User: The target is an acylphosphatase from a protostome, with this sequence: MNSNPSKSKPSVTRTSLTSQRGSLPSTTTGGLVSIDFEIRGKVQGVHFRKYTQRKATELRLRGWCKNTEHGTVAGRMEGERLQIDMMKDWLKRVGSPKSRIDGADFKTAKAISSFSYGDFQIIK

The starting design is a 91-residue minibinder: SRYTLTVQIESGGNTTTFGYTFEADSPGAREELLKLIREDVAKILDKEIAEEFLKKLRSFLRYFFRFIKKELKKGKKPEPKTITFVYVINQ

Where do they meet?

Advisor: The binder's second strand pairs with the target's Ser11 to Gln20 stretch, while its first helix covers target Val12 and Arg14. Its second helix and third strand meet two target helices, around Glu58 and from Leu82 to Arg93. Every structure and binding effect discussed here is a computational prediction, not a measurement.

User: Binder Phe67, in the second helix, rests on target Asp85, Met86 and Asp89. Does Phe67Met gain or lose affinity?

Advisor: It is predicted to lose a great deal, and the mutant has no reliable binding arrangement. A flexible methionine probably cannot replace the broad, flat ring against that helix.

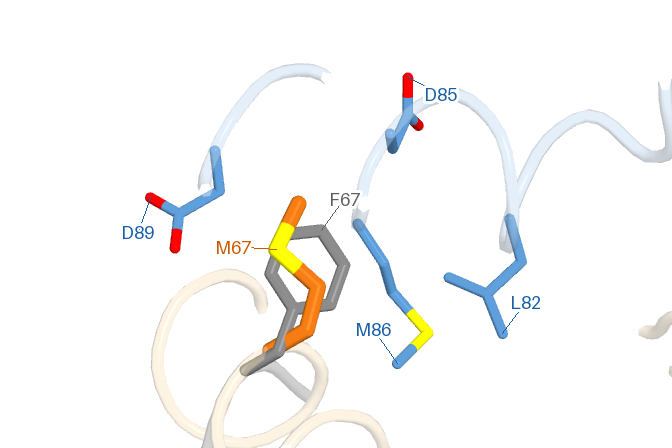
Phe67Met beside target Asp85, Met86 and Asp89, with the old side chain gray, the new one orange and target residues blue. In every panel, a dashed line is a polar contact in that particular model; only those that persist from model to model count as bonds in the text.

User: Binder Thr15, in the second strand, makes a backbone hydrogen bond with target Gln20. Is Thr15Leu expected to enhance or reduce affinity?

Advisor: Neither, so it is not kept. Leucine preserves the bond and touches target Leu24, while binder Tyr63 loses target Lys55. The pairing uses the backbone, which may explain the tolerance.

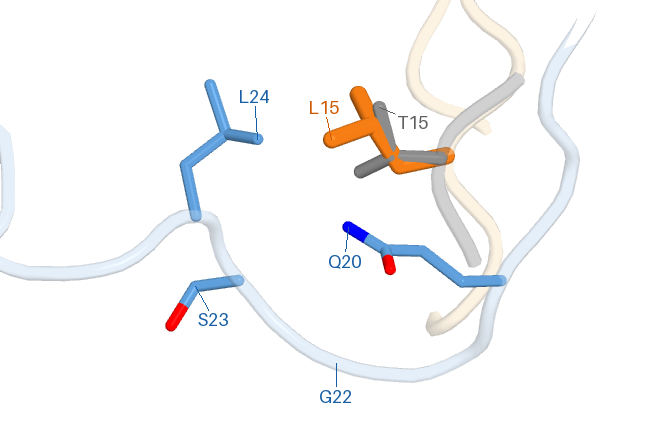
Thr15Leu with target Gln20 and Leu24.

User: Is Phe67Glu, replacing the binder's ring on target Asp85, Met86 and Asp89, expected to increase affinity?

Advisor: No, a large decrease is expected, and the complex cannot be modelled with confidence. Beyond losing the ring, the mutant would put a negative charge near two aspartates.

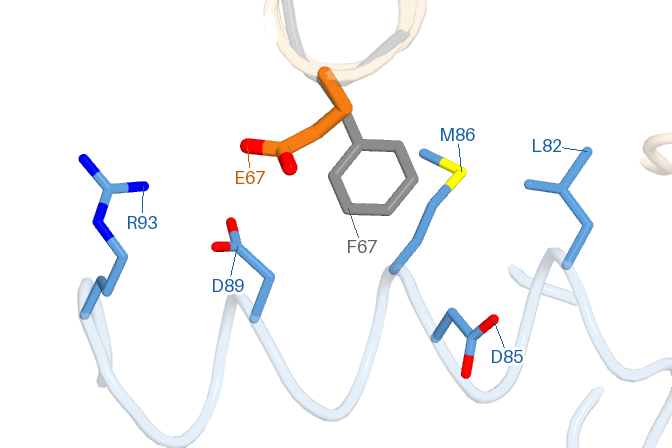
Phe67Glu, overlaid on the earlier design's pose, near target Asp85, Met86 and Asp89.

User: Binder Val86, in the third strand, bonds backbone to backbone with target Glu58 and touches Arg60. If I introduce Val86His, does binding go down?

Advisor: Yes, predicted binding drops sharply. Histidine still touches Arg60, but the backbone bond disappears, and binder Ile83 loses target Met86. The larger side chain may push the strand out of place.

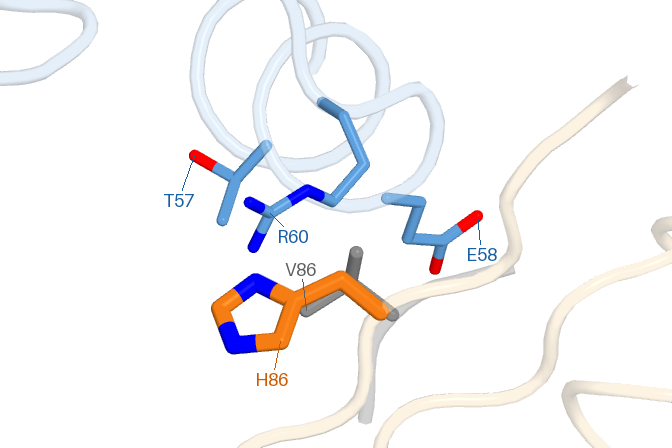
Val86His with target Glu58 and Arg60.

User: Binder Gly19, in the second strand, pairs with the backbone of target Thr15 and Ser16. Does Gly19Thr improve affinity?

Advisor: No, predicted affinity drops. Threonine keeps the pairing and adds a hydrogen bond to Ser16, but binder Leu36 loses target Val12, and binder Glu39 loses its salt bridge to target Arg14. Making room for a side chain seems to shift the first helix.

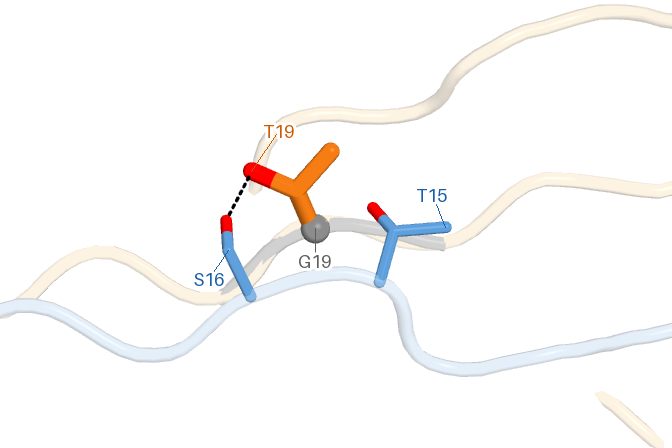
Gly19Thr with target Thr15 and Ser16.

User: Binder Asp40, in the first helix, lies against target Arg14 and forms a salt bridge with it. Could Asp40Trp weaken the interaction?

Advisor: Yes, it is predicted to weaken it severely, leaving the binder's placement uncertain. Tryptophan removes the complementary charge and may be too bulky here.

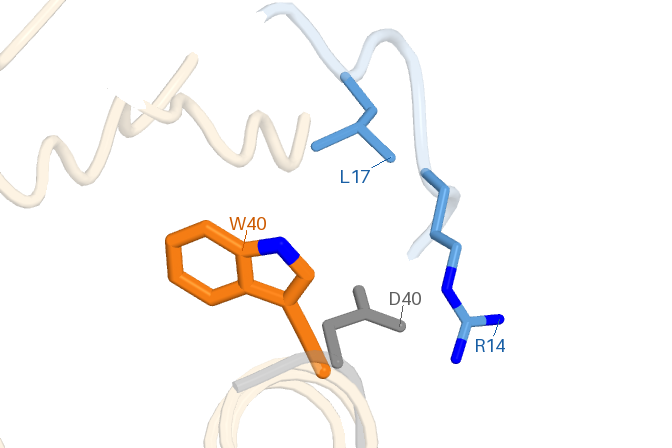
Asp40Trp, overlaid on the earlier design's pose, near target Arg14 and Leu17.

User: Binder Ile83, in the third strand, nestles against target Leu82, Gln83 and Met86. Does Ile83Ala gain or lose affinity?

Advisor: The prediction is a heavy loss, with no dependable model of the complex. Alanine is probably too short to fill this largely hydrophobic patch.

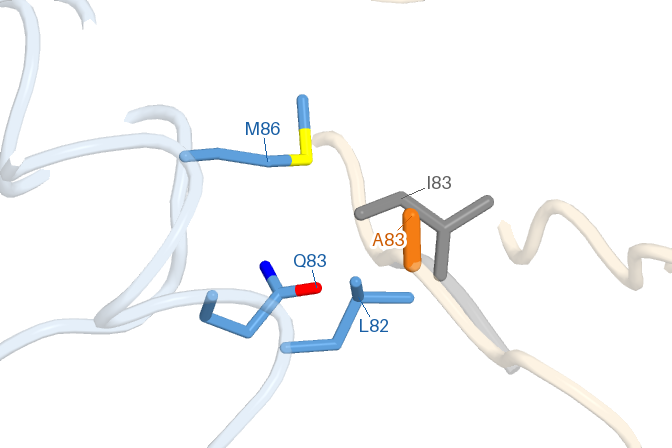
Ile83Ala with target Leu82, Gln83 and Met86.

User: Binder Phe64, in the second helix, contacts target Met86. Would Phe64Tyr enhance or reduce affinity?

Advisor: It is expected to reduce it greatly, and no convincing bound structure emerges. Tyrosine adds only a hydroxyl, so these surroundings may lack room or a hydrogen-bonding partner for it.

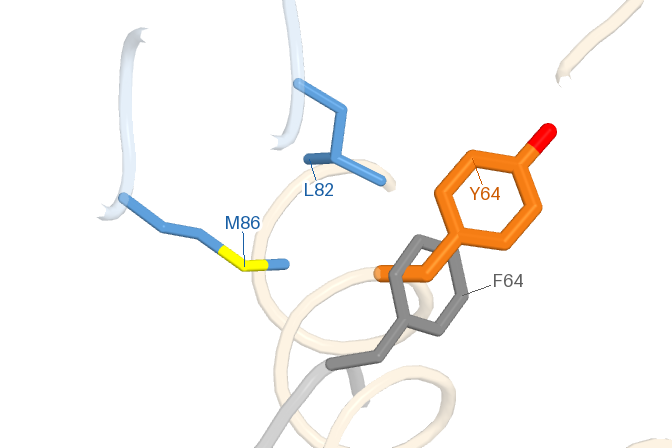
Phe64Tyr with target Leu82 and Met86.

User: Binder Phe85, in the third strand, leans on target Glu58. Is Phe85Tyr expected to increase affinity?

Advisor: No, a large decrease is expected. Tyrosine still meets Glu58, but binder Phe60 loses that residue, and binder Tyr63 loses target Lys55. The hydroxyl may disturb the neighboring rings, though these small shifts hardly explain so large a drop.

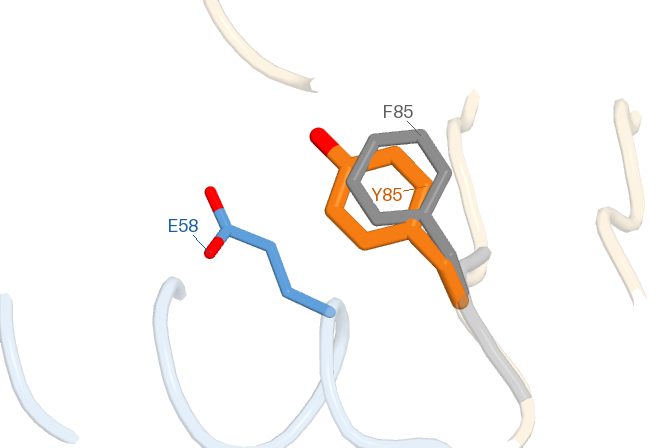
Phe85Tyr with target Glu58.

User: If I introduce Phe67Leu, where the binder's ring covers target Asp85, Met86 and Asp89, does binding go down?

Advisor: Yes, it falls steeply in the prediction, and the binding arrangement is doubtful. Leucine is hydrophobic, like methionine, so hydrophobicity alone apparently cannot substitute for the ring's shape.

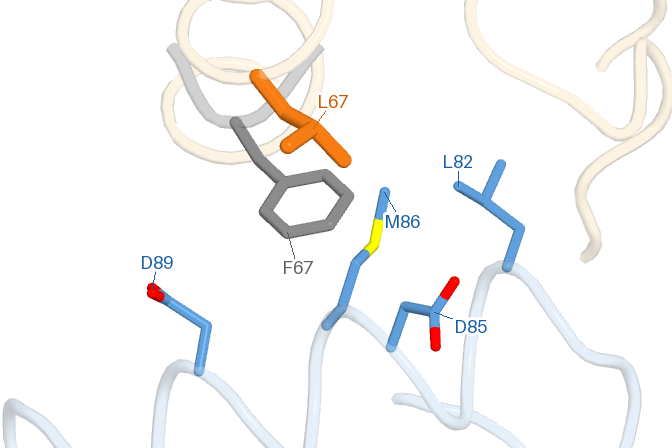
Phe67Leu with target Asp85, Met86 and Asp89.

User: Does Ile83Tyr, at the binder's contact with target Leu82, Gln83 and Met86, improve affinity?

Advisor: No, predicted affinity is far lower. Of those three, tyrosine keeps only Leu82. Binder Phe60 moves from target Glu58 and Leu59 onto Leu82 and Met86, and binder Glu10 gains a salt bridge to target Arg60. The ring seems to fit poorly and rearrange its surroundings.

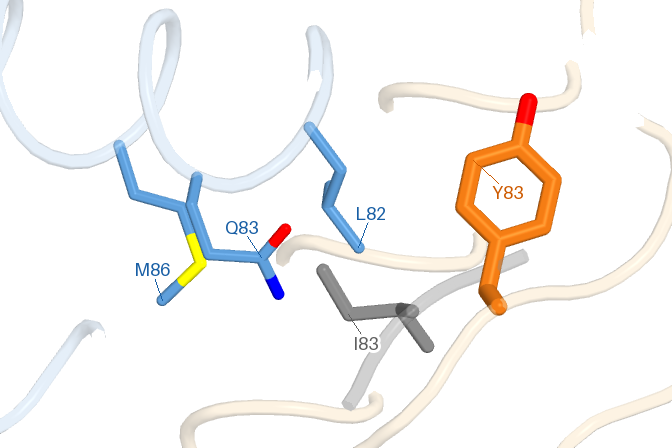
Ile83Tyr with target Leu82, Gln83 and Met86.

User: Could Ile83Arg, replacing the same binder isoleucine against target Leu82, Gln83 and Met86, weaken the interaction?

Advisor: Yes, a much weaker interaction is predicted, without a trustworthy bound structure. Arginine would bring charge into a greasy patch. Taken with alanine and tyrosine, this suggests a need for a medium-sized hydrophobic side chain.

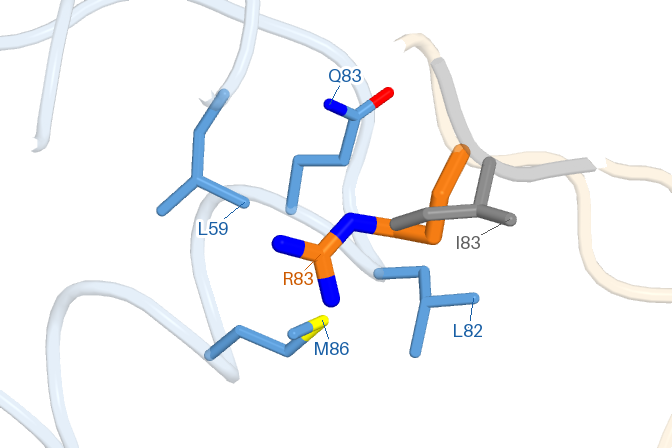
Ile83Arg, overlaid on the earlier design's pose, near target Leu59, Leu82, Gln83 and Met86.

User: Binder Phe60, in the second helix, sits against target Glu58 and Leu59. Does Phe60Glu gain or lose affinity?

Advisor: It is computed to lose a lot, and where the binder sits becomes unclear. Glutamate probably gives up the nonpolar contact with Leu59 while repelling Glu58.

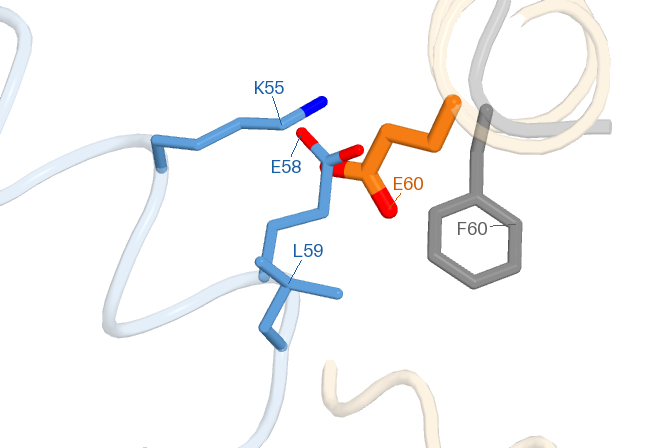
Phe60Glu, overlaid on the earlier design's pose, near target Lys55, Glu58 and Leu59.

User: Is Phe67Tyr, at the binder position facing target Asp85, Met86 and Asp89, expected to enhance or reduce affinity?

Advisor: A large reduction is expected. Tyrosine keeps all three contacts, and binder Tyr63 now packs against target Asp89 and Trp90 but loses Lys55, while binder Phe60 loses target Glu58. The contacts leave the size of the loss unexplained, but even an added hydroxyl appears unwelcome.

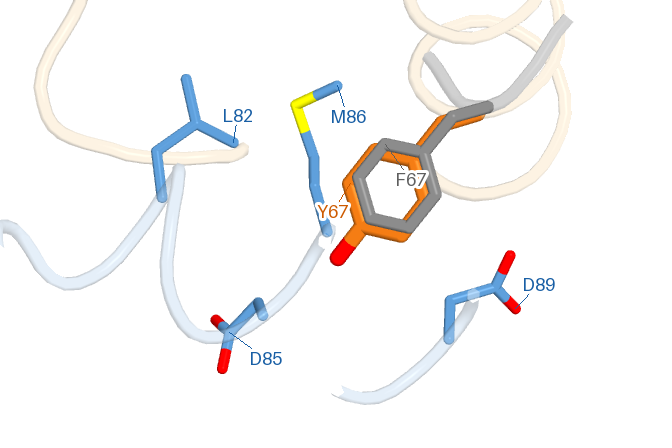
Phe67Tyr with target Asp85, Met86 and Asp89.

User: Binder Thr84, in the third strand, touches target Arg60, and its backbone hydrogen-bonds to target Gln83. Is Thr84Val expected to increase affinity?

Advisor: Yes, an increase is expected, and this mutant becomes the best design so far. Valine retains both interactions. A few contacts elsewhere lapse, including binder Ile83 with target Gln83, so the contacts do not account for the gain. Valine has threonine's shape with a methyl replacing the hydroxyl, which may suit the strand and the nonpolar stem of Arg60.

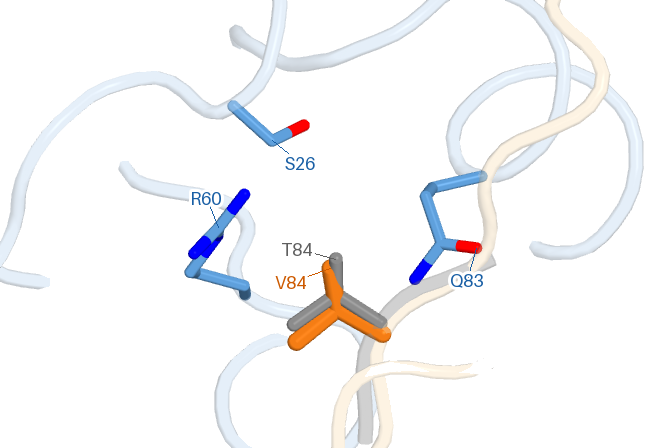
Thr84Val with target Arg60 and Gln83.

User: With Thr84Val in place, binder Val86 touches target Glu58 and Arg60 and keeps its backbone bond to Glu58. If I add Val86Ile, does binding go down?

Advisor: Yes, predicted binding falls far below the best design so far, and the complex is no longer reliably modelled. Isoleucine is just one carbon larger. Together with histidine, it suggests there is little spare room here.

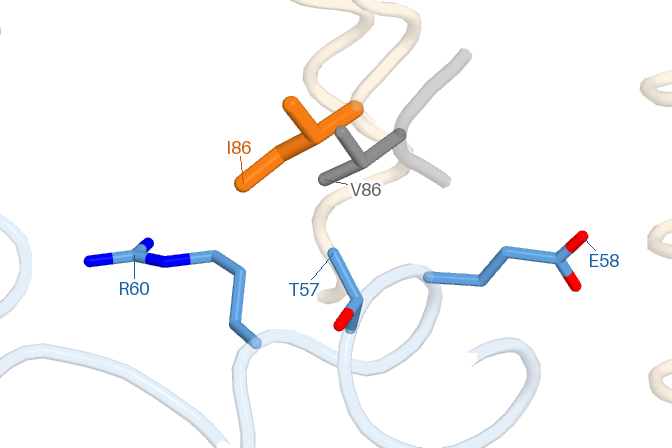
Val86Ile with target Glu58 and Arg60.

User: Binder Lys70, in the second helix, forms a salt bridge with target Asp89 and lies near the positive charge of target Arg93. Does adding Lys70Arg to the Thr84Val design improve affinity?

Advisor: Yes, predicted affinity improves, and the mutation is kept. Arginine preserves the salt bridge and now rests against Arg93, while binder Arg2 gains a hydrogen bond to target Thr13. Flat guanidinium groups can stack despite their like charges, especially beside a carboxylate, which may explain the benefit.

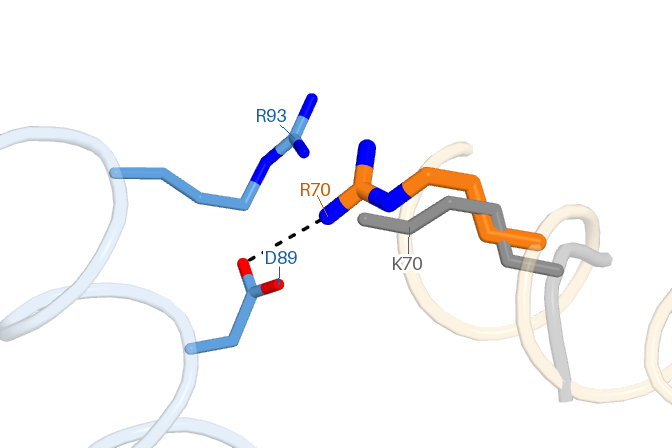
Lys70Arg with target Asp89 and Arg93.

User: Which design is best overall?

Advisor: The one carrying Thr84Val and Lys70Arg, which is predicted to bind far better than the start, with a confidently modelled interface. Its sequence is: SRYTLTVQIESGGNTTTFGYTFEADSPGAREELLKLIREDVAKILDKEIAEEFLKKLRSFLRYFFRFIKRELKKGKKPEPKTIVFVYVINQ

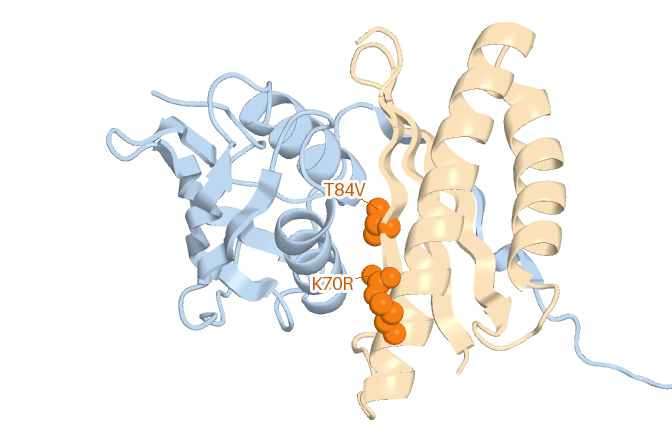
The whole final complex, with the target pale blue, the binder pale orange, and the Thr84Val and Lys70Arg side chains as orange spheres.

User: What does this target want from a binder?

Advisor: Along the target's Ser11 to Gln20 strand, the predictions favor backbone pairing, with glycine at binder position 19 and some freedom at 15. They favor acidic binder residues, Glu39 and Asp40, opposite target Arg14.

On the target's helices, they favor a closely fitted hydrophobic cluster: binder Phe60, Phe64, Phe67, Ile83 and Phe85, spanning target Glu58, Leu82 and Met86. Beside it, they prefer compact valines at binder positions 84 and 86 against target Arg60, and arginine at 70 against target Asp89 and Arg93.

They argue against charges in that cluster, hydroxyls on binder Phe64, Phe67 or Phe85, smaller replacements for Phe67 or Ile83, and extra bulk at binder positions 19, 83 and 86.